Scientist: The target is a peptidase C51 domain-containing protein from Hyphomicrobiales, with this sequence: MDQLAALNTPTSSTPSSNRIVGGRPAGCPSAFCGCGAALRVFGRIVPELNLAANWLRFPRTSPAPGMVAARRGHVFVLEQHVGGDVWMAYDANSGGHTTRIHARSLRGYTVVNPRGAEI

The starting nanobody, numbered sequentially along its chain, is: QVQLQESGGGLVQAGGSLRLSCAASGYSVSDFDHAWYRQAPGKEREFVAAILTDGDTHYADSVKGRFTISRDNAKNTVYLQMNSLKPEDTAVYYCAAFLDAGDRLVFYWGQGTQVTVSS

In silico complex, binder last:
Amino acid sequence: MDQLAALNTPTSSTPSSNRIVGGRPAGCPSAFCGCGAALRVFGRIVPELNLAANWLRFPRTSPAPGMVAARRGHVFVLEQHVGGDVWMAYDANSGGHTTRIHARSLRGYTVVNPRGAEI
Amino acid sequence: QVQLQESGGGLVQAGGSLRLSCAASGYSVSDFDHAWYRQAPGKEREFVAAILTDGDTHYADSVKGRFTISRDNAKNTVYLQMNSLKPEDTAVYYCAAFLDAGDRLVFYWGQGTQVTVSS
């Protein structure tokens, strides 16, 4: 069953573009954007990356799936390009202490390659 | 059934304006992100503008300051106001609704409306 079939159910019940996929991952701190991003990218918690600013130490890159948008105070993982600066993002701690897959703009963020060598 | 129908295209002189409409049926426009794309002959479809469920708007650099995307929830319609039109804006304009289906970005497309800007 895909989400399209659900659109023909009750008139007030529709899928939405702001899909919540979880809360705070087990073992992550209360400010969990960096921790959640590391789980998505590496499959494990990387304590140094719990701080969003430490993501900025990775090499900068052009936007692409699997890269990370980072700034002081927030990070998110790029999943699919929508267009222009807009990407579908895996966005841990994106409001209400939730993890979402939703559209985000890259404006104000630096895109980094988390698998790249440190400079 | 989720359906999108564009209207308002036509022939306009350079410097002129047009307003495109995207009438939605089968869902509420407030529940989905929407975008306009355009495709000129022999070129790839390109992103023009997006309006997200929270009301945030985003634009391609080539149209910033000239085009405005908006939404009227009561009319269940998404709009593209196009001002200061140039011959390079000539294309078929497509309205789309989009969401993440868990493993990929899914688009629902309209049929498109032709915009022709004469010099």

Colleague: All the structures and binding effects described here come from computational prediction rather than laboratory measurement.

Scientist: What does F32H do, in the binder's CDR1?

Colleague: It makes a far poorer predicted binder. F32 rests against target P15 and S16, and with histidine there is no reliable placement of the nanobody. Perhaps a polar ring is a poor partner for proline's nonpolar surface.

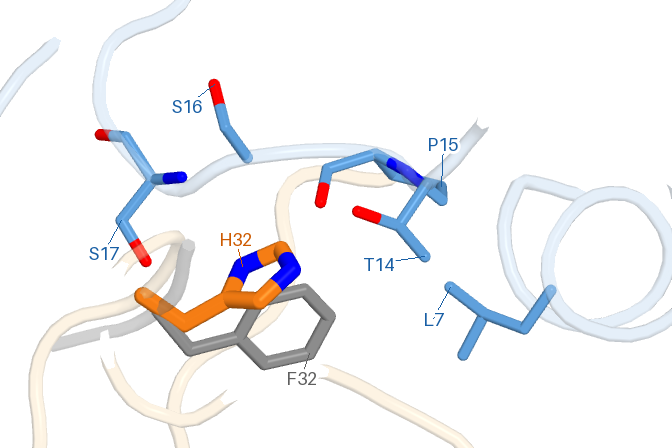
F32H is overlaid on the earlier pose near target P15, S16 and S17, with the old side chain gray, the new one orange and target residues blue. Only one of the repeated predictions is pictured each time, with dashes for its possible hydrogen bonds; only those that persist from model to model count as bonds in the text.

Scientist: And F98R, in CDR3?

Colleague: That is expected to hurt badly. F98 lies against target V82 and M88, while its backbone hydrogen-bonds to target S17. The mutant's placement is uncertain, but a charge probably suits those hydrophobic strand residues poorly.

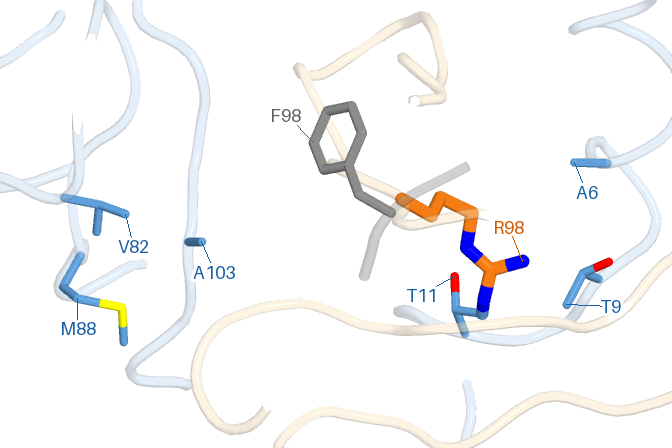
F98R is shown with target V82, M88 and A103.

Scientist: How about D100L, in the same loop?

Colleague: It is predicted to be damaging. D100 forms a salt bridge with target R19 and touches I101. Leucine contacts target M88 and I101 but gives up the bridge; the pose moves, and binder D31 loses its backbone bond to target S17. The added nonpolar contact apparently cannot compensate.

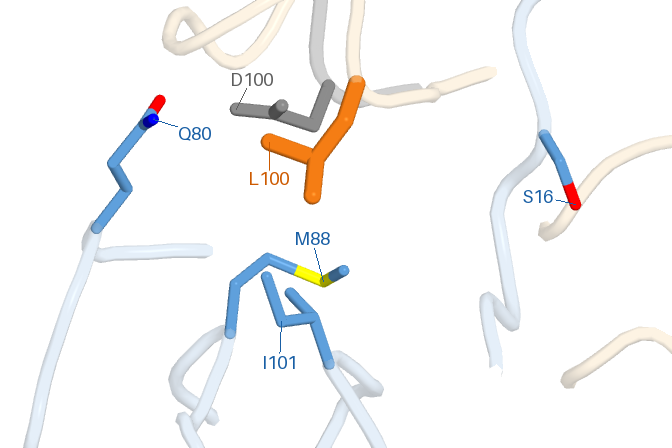
D100L is shown near target M88 and I101, with the old binder overlaid on the new pose.

Scientist: What happens with D33S, in CDR1?

Colleague: This design is a poorer predicted binder. D33 sits against target S17 and bonds to it through the binder's backbone. Serine could keep such a bond, but without a dependable pose the cause is unclear.

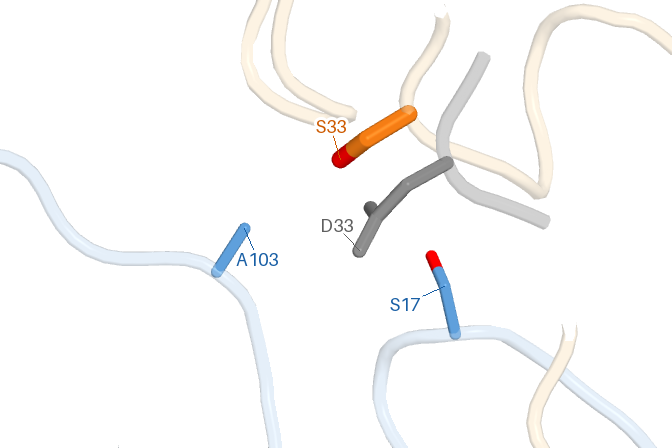
D33S is shown with target S17 and A103.

Scientist: Back at position 32, what about F32E?

Colleague: It is predicted to be very damaging. No convincing complex emerges, plausibly because a charged group replaces the ring that covered target P15 and S16.

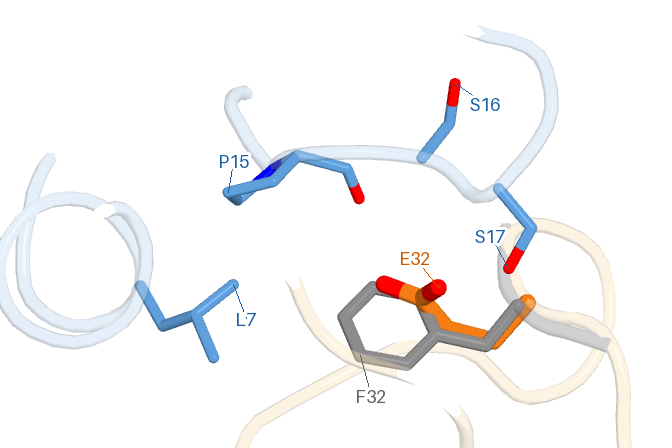
F32E is overlaid on the earlier pose beside target P15, S16 and S17.

Scientist: And Y108V, at the end of CDR3?

Colleague: That gives a much poorer predicted binder. Y108 touches target L4. Valine may be too short to reach it, though the mutant's position is too uncertain to tell.

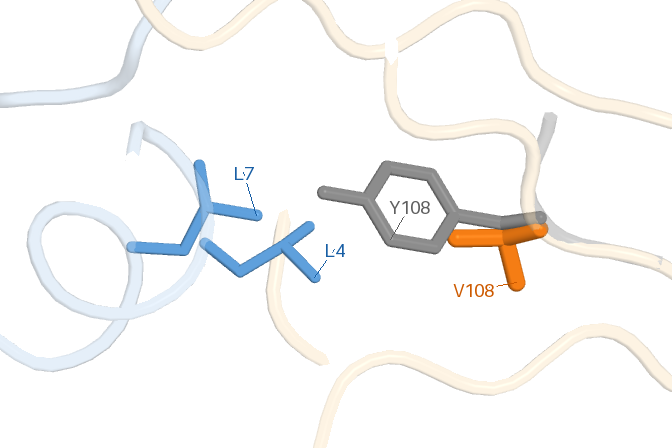
Y108V is overlaid on the earlier pose near target L4 and L7.

Scientist: Suppose D33N in CDR1 comes with H58Y in CDR2?

Colleague: Together they are expected to hurt greatly. D33 contacts target S17, and H58 leans on target V86. The double mutant has no trustworthy pose, and neither mutation can be blamed alone.

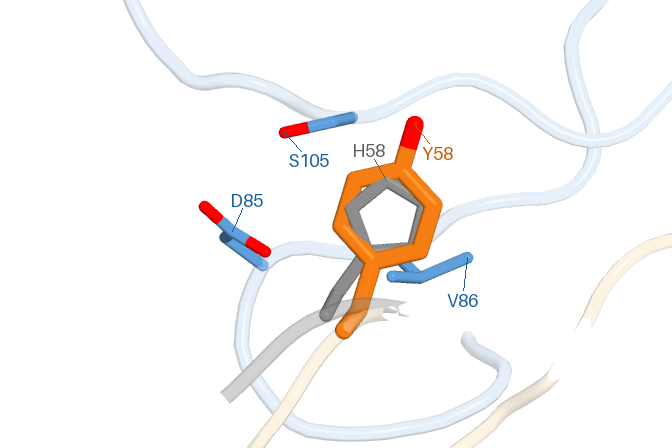
H58Y is shown with target D85, V86 and S105.

Scientist: How does F32Y fare?

Colleague: It is a far poorer predicted binder, with no settled placement. Tyrosine only adds a hydroxyl to the ring that meets target P15 and S16, suggesting little tolerance for extra polarity or length.

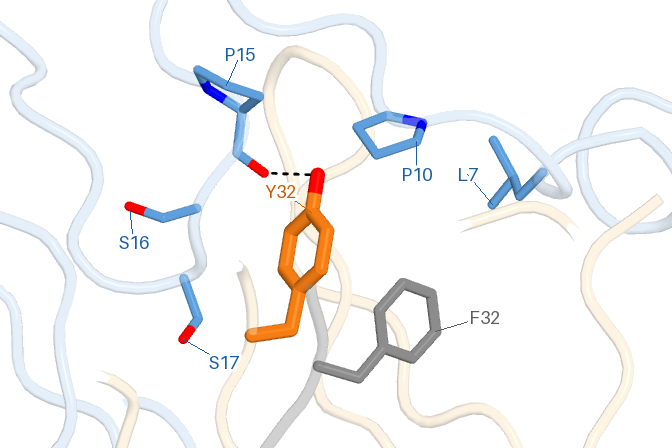
F32Y is shown with target P10, P15 and S16.

Scientist: What about F98L?

Colleague: It is predicted to be severely damaging, and the complex becomes uncertain. Leucine is still hydrophobic, so target V82 and M88 may need phenylalanine's size or flat shape as well.

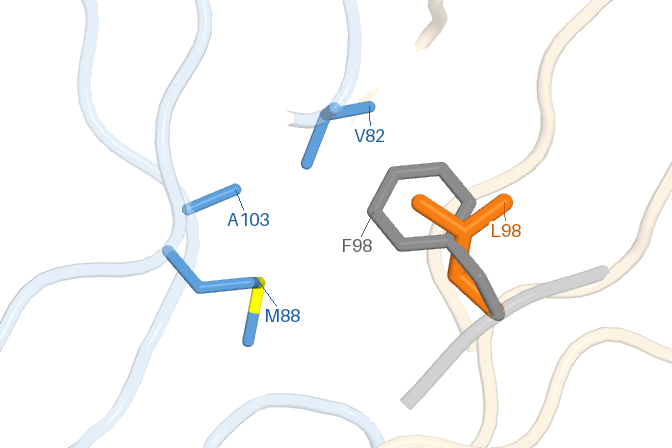
F98L is overlaid on the earlier pose near target V82, M88 and A103.

Scientist: And F32Q?

Colleague: That is expected to hurt a great deal. Glutamine yields no reliable pose despite being neutral, which suggests that polarity alone is unwelcome beside target P15 and S16. The starting sequence remains the working design.

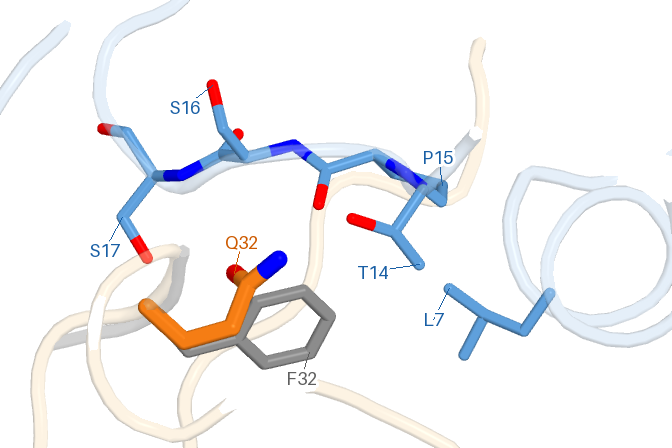
F32Q is overlaid on the earlier pose beside target P15, S16 and S17.

Scientist: What comes of pairing F32I with D100S?

Colleague: The result is a far better predicted binder and becomes the working design. Isoleucine keeps the contacts with target P15 and S16. Serine replaces the salt bridge to target R19 with a hydrogen bond, stays against target I101 and also bonds to its backbone. The pose shifts, and binder D103 gains a salt bridge with target R40. A small hydroxyl side chain may fit neatly beside that strand, but the credit belongs to the pair.

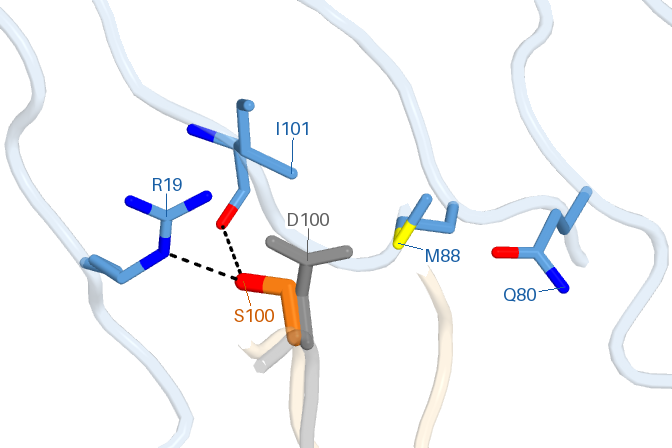
D100S is shown with target R19, M88 and I101.

Scientist: From there, what does S100Y do?

Colleague: It is predicted to be tolerated, with no real gain, so serine stays. Tyrosine gives up serine's hydrogen bonds but spreads across target S17, N18, R19, M88 and I101, and its backbone bonds to that of target S16. In the altered pose, binder D103 gains a salt bridge to target R19, while binder D31 and G102 lose backbone bonds. The exchanges seem to cancel.

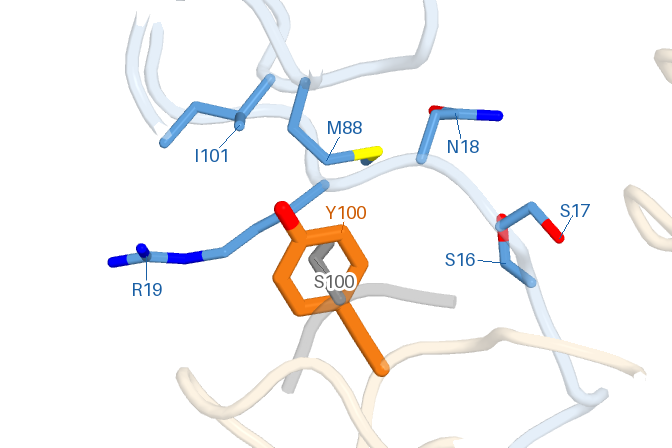
S100Y is shown near target S16, R19 and I101, with the old binder overlaid on the new pose.

Scientist: And F98M?

Colleague: That design is a much poorer predicted binder. Methionine keeps both the backbone bond to target S17 and the contact with target V82, so local contacts don't explain it. The nanobody does move, gaining some contacts while its D31 and L99 lose theirs with target S17. The rigid ring may help hold the loops in place.

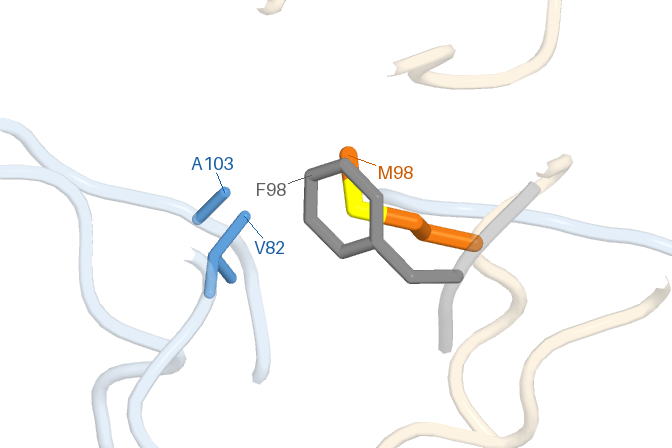
F98M is shown with target V82 and A103.

Scientist: What about L99T with S100E, both in CDR3?

Colleague: The combination is predicted to be highly damaging. Threonine trades leucine's contact with target S17 for a hydrogen bond to the target S16 backbone. Glutamate forms a salt bridge with target R19 but lacks serine's bond to I101. Binder G102 also loses its bond to target R19, and binder D103 its bridge to target R40. Matching the arginine's charge is evidently no guarantee, though the two mutations' effects can't be separated.

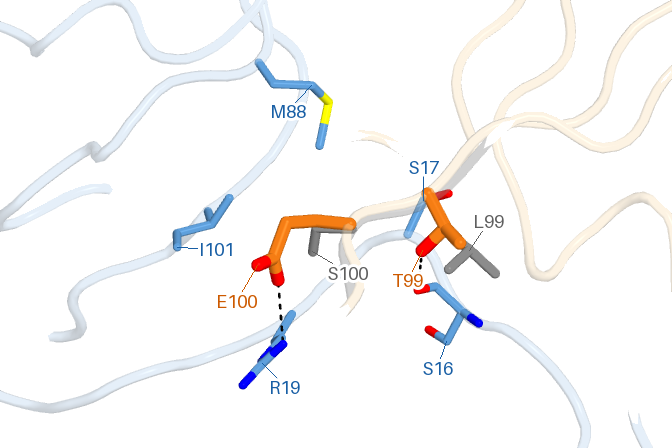
S100E and L99T are shown near target S16, R19 and I101, with the old binder overlaid on the new pose.

Scientist: And D33M in CDR1 with G102W in CDR3?

Colleague: They are expected to hurt. Methionine retains the backbone bond to target S17 and reaches V82, M88 and A103. Tryptophan only grazes target N8, T9 and R19, without glycine's backbone bond to R19. As the pose changes, binder S100 loses its bonds to target R19 and I101. Those losses may outweigh the new packing, but either mutation could be responsible.

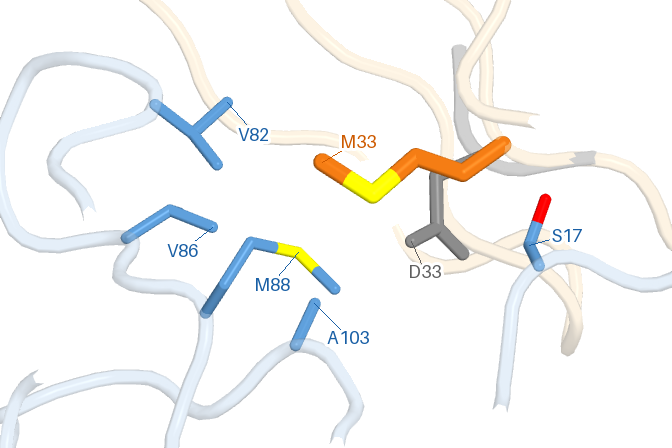
D33M is shown with target S17, V82, M88 and A103.

Scientist: What does I32L do?

Colleague: It is predicted to be advantageous and joins the working design. Leucine keeps target P15 and S16 and adds S17, perhaps because branching farther from the backbone fits this loop better. Binder D103 takes over from L105 in making a backbone bond to target Q80, and binder S100 loses its bond to target I101.

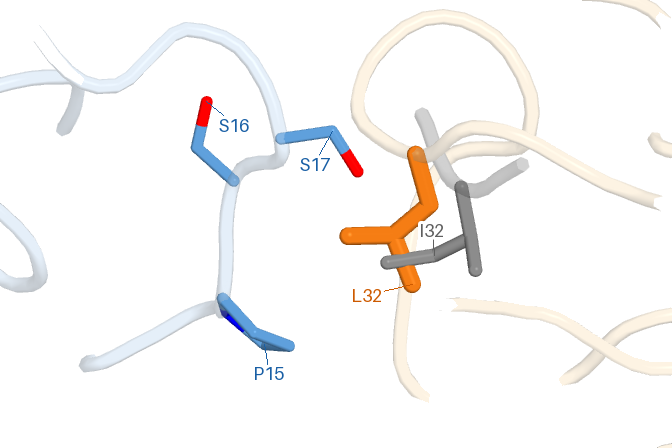
I32L is shown with target P15, S16 and S17.

Scientist: How about H58S, in CDR2?

Colleague: This is a better predicted binder, so the mutation is carried forward. Histidine lay against target V86, whereas serine hydrogen-bonds to target D85. Target R107 gains a salt bridge with binder D56 and a bond to the backbone of binder T57, and binder F98 reaches target A103. The smaller side chain probably lets CDR2 settle closer.

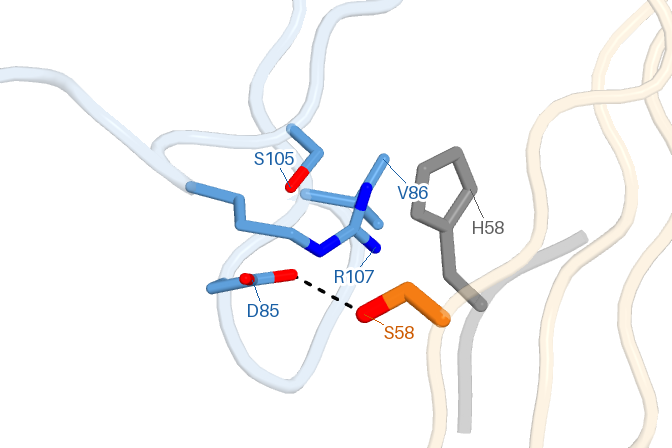
H58S is shown with target D85, V86 and R107.

Scientist: And D31A, in CDR1?

Colleague: It is predicted to be tolerated without benefit, so aspartate stays. Both residues bond backbone to backbone with target S17, which presumably makes the side chain less important.

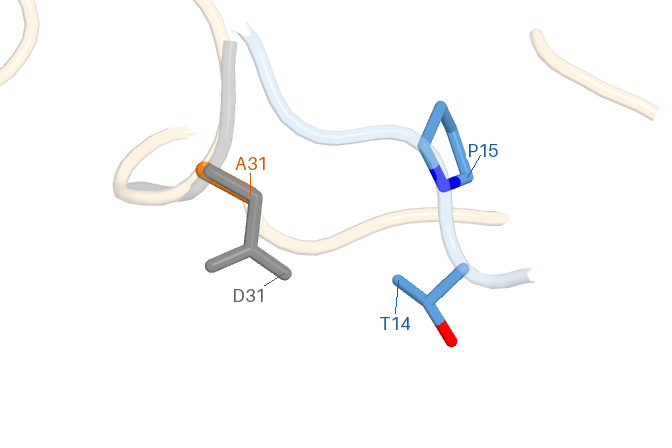
D31A is shown with target T14 and P15.

Scientist: What about S28T, also in CDR1?

Colleague: It is expected neither to help nor to hurt, and is not kept. Neither serine nor threonine makes a consistent contact with the target.

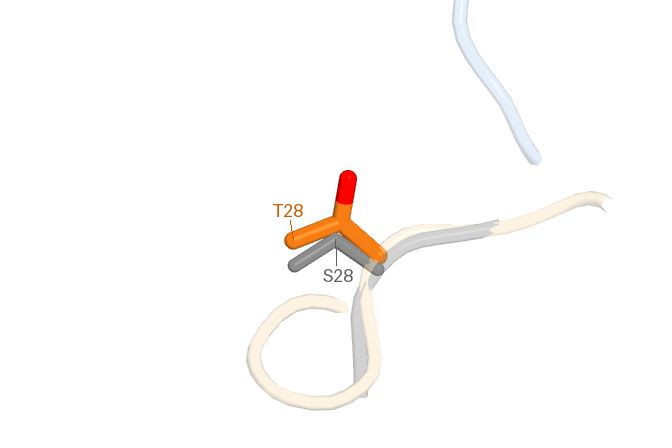
S28T is shown with no target residue near enough to draw.

Scientist: Which design comes out best overall?

Colleague: The one carrying F32L, H58S and D100S, a far better predicted binder than the start, with a confidently modelled interface: QVQLQESGGGLVQAGGSLRLSCAASGYSVSDLDHAWYRQAPGKEREFVAAILTDGDTSYADSVKGRFTISRDNAKNTVYLQMNSLKPEDTAVYYCAAFLSAGDRLVFYWGQGTQVTVSS

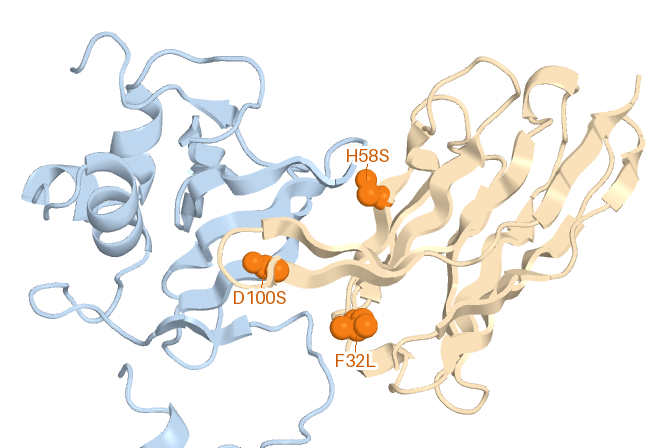
The whole final complex has the target pale blue and the binder pale orange, with side chains that differ from the start as orange spheres.

Scientist: So what does this target want from a binder?

Colleague: The predictions favor a nonpolar side chain at binder position 32, preferably leucine, against the target's P15 to S17 loop, and phenylalanine at 98 against target V82, M88 and A103. They favor a small hydrogen-bonding residue at binder 58 facing target D85, with binder D56 pairing with target R107. Serine at binder 100 suits target R19 and I101, though tyrosine does about as well. Around these, the backbones of binder D31, D33 and F98 hold target S17, and framework Y37 and F47 meet target V82 to G84.

The predictions argue against polar or charged groups at binder 32, against replacing F98 even with leucine or methionine, and against leucine at 100. They also favor keeping binder D33 and Y108, although the evidence there is thinner and Y108's contact with target L4 is absent from the final interface.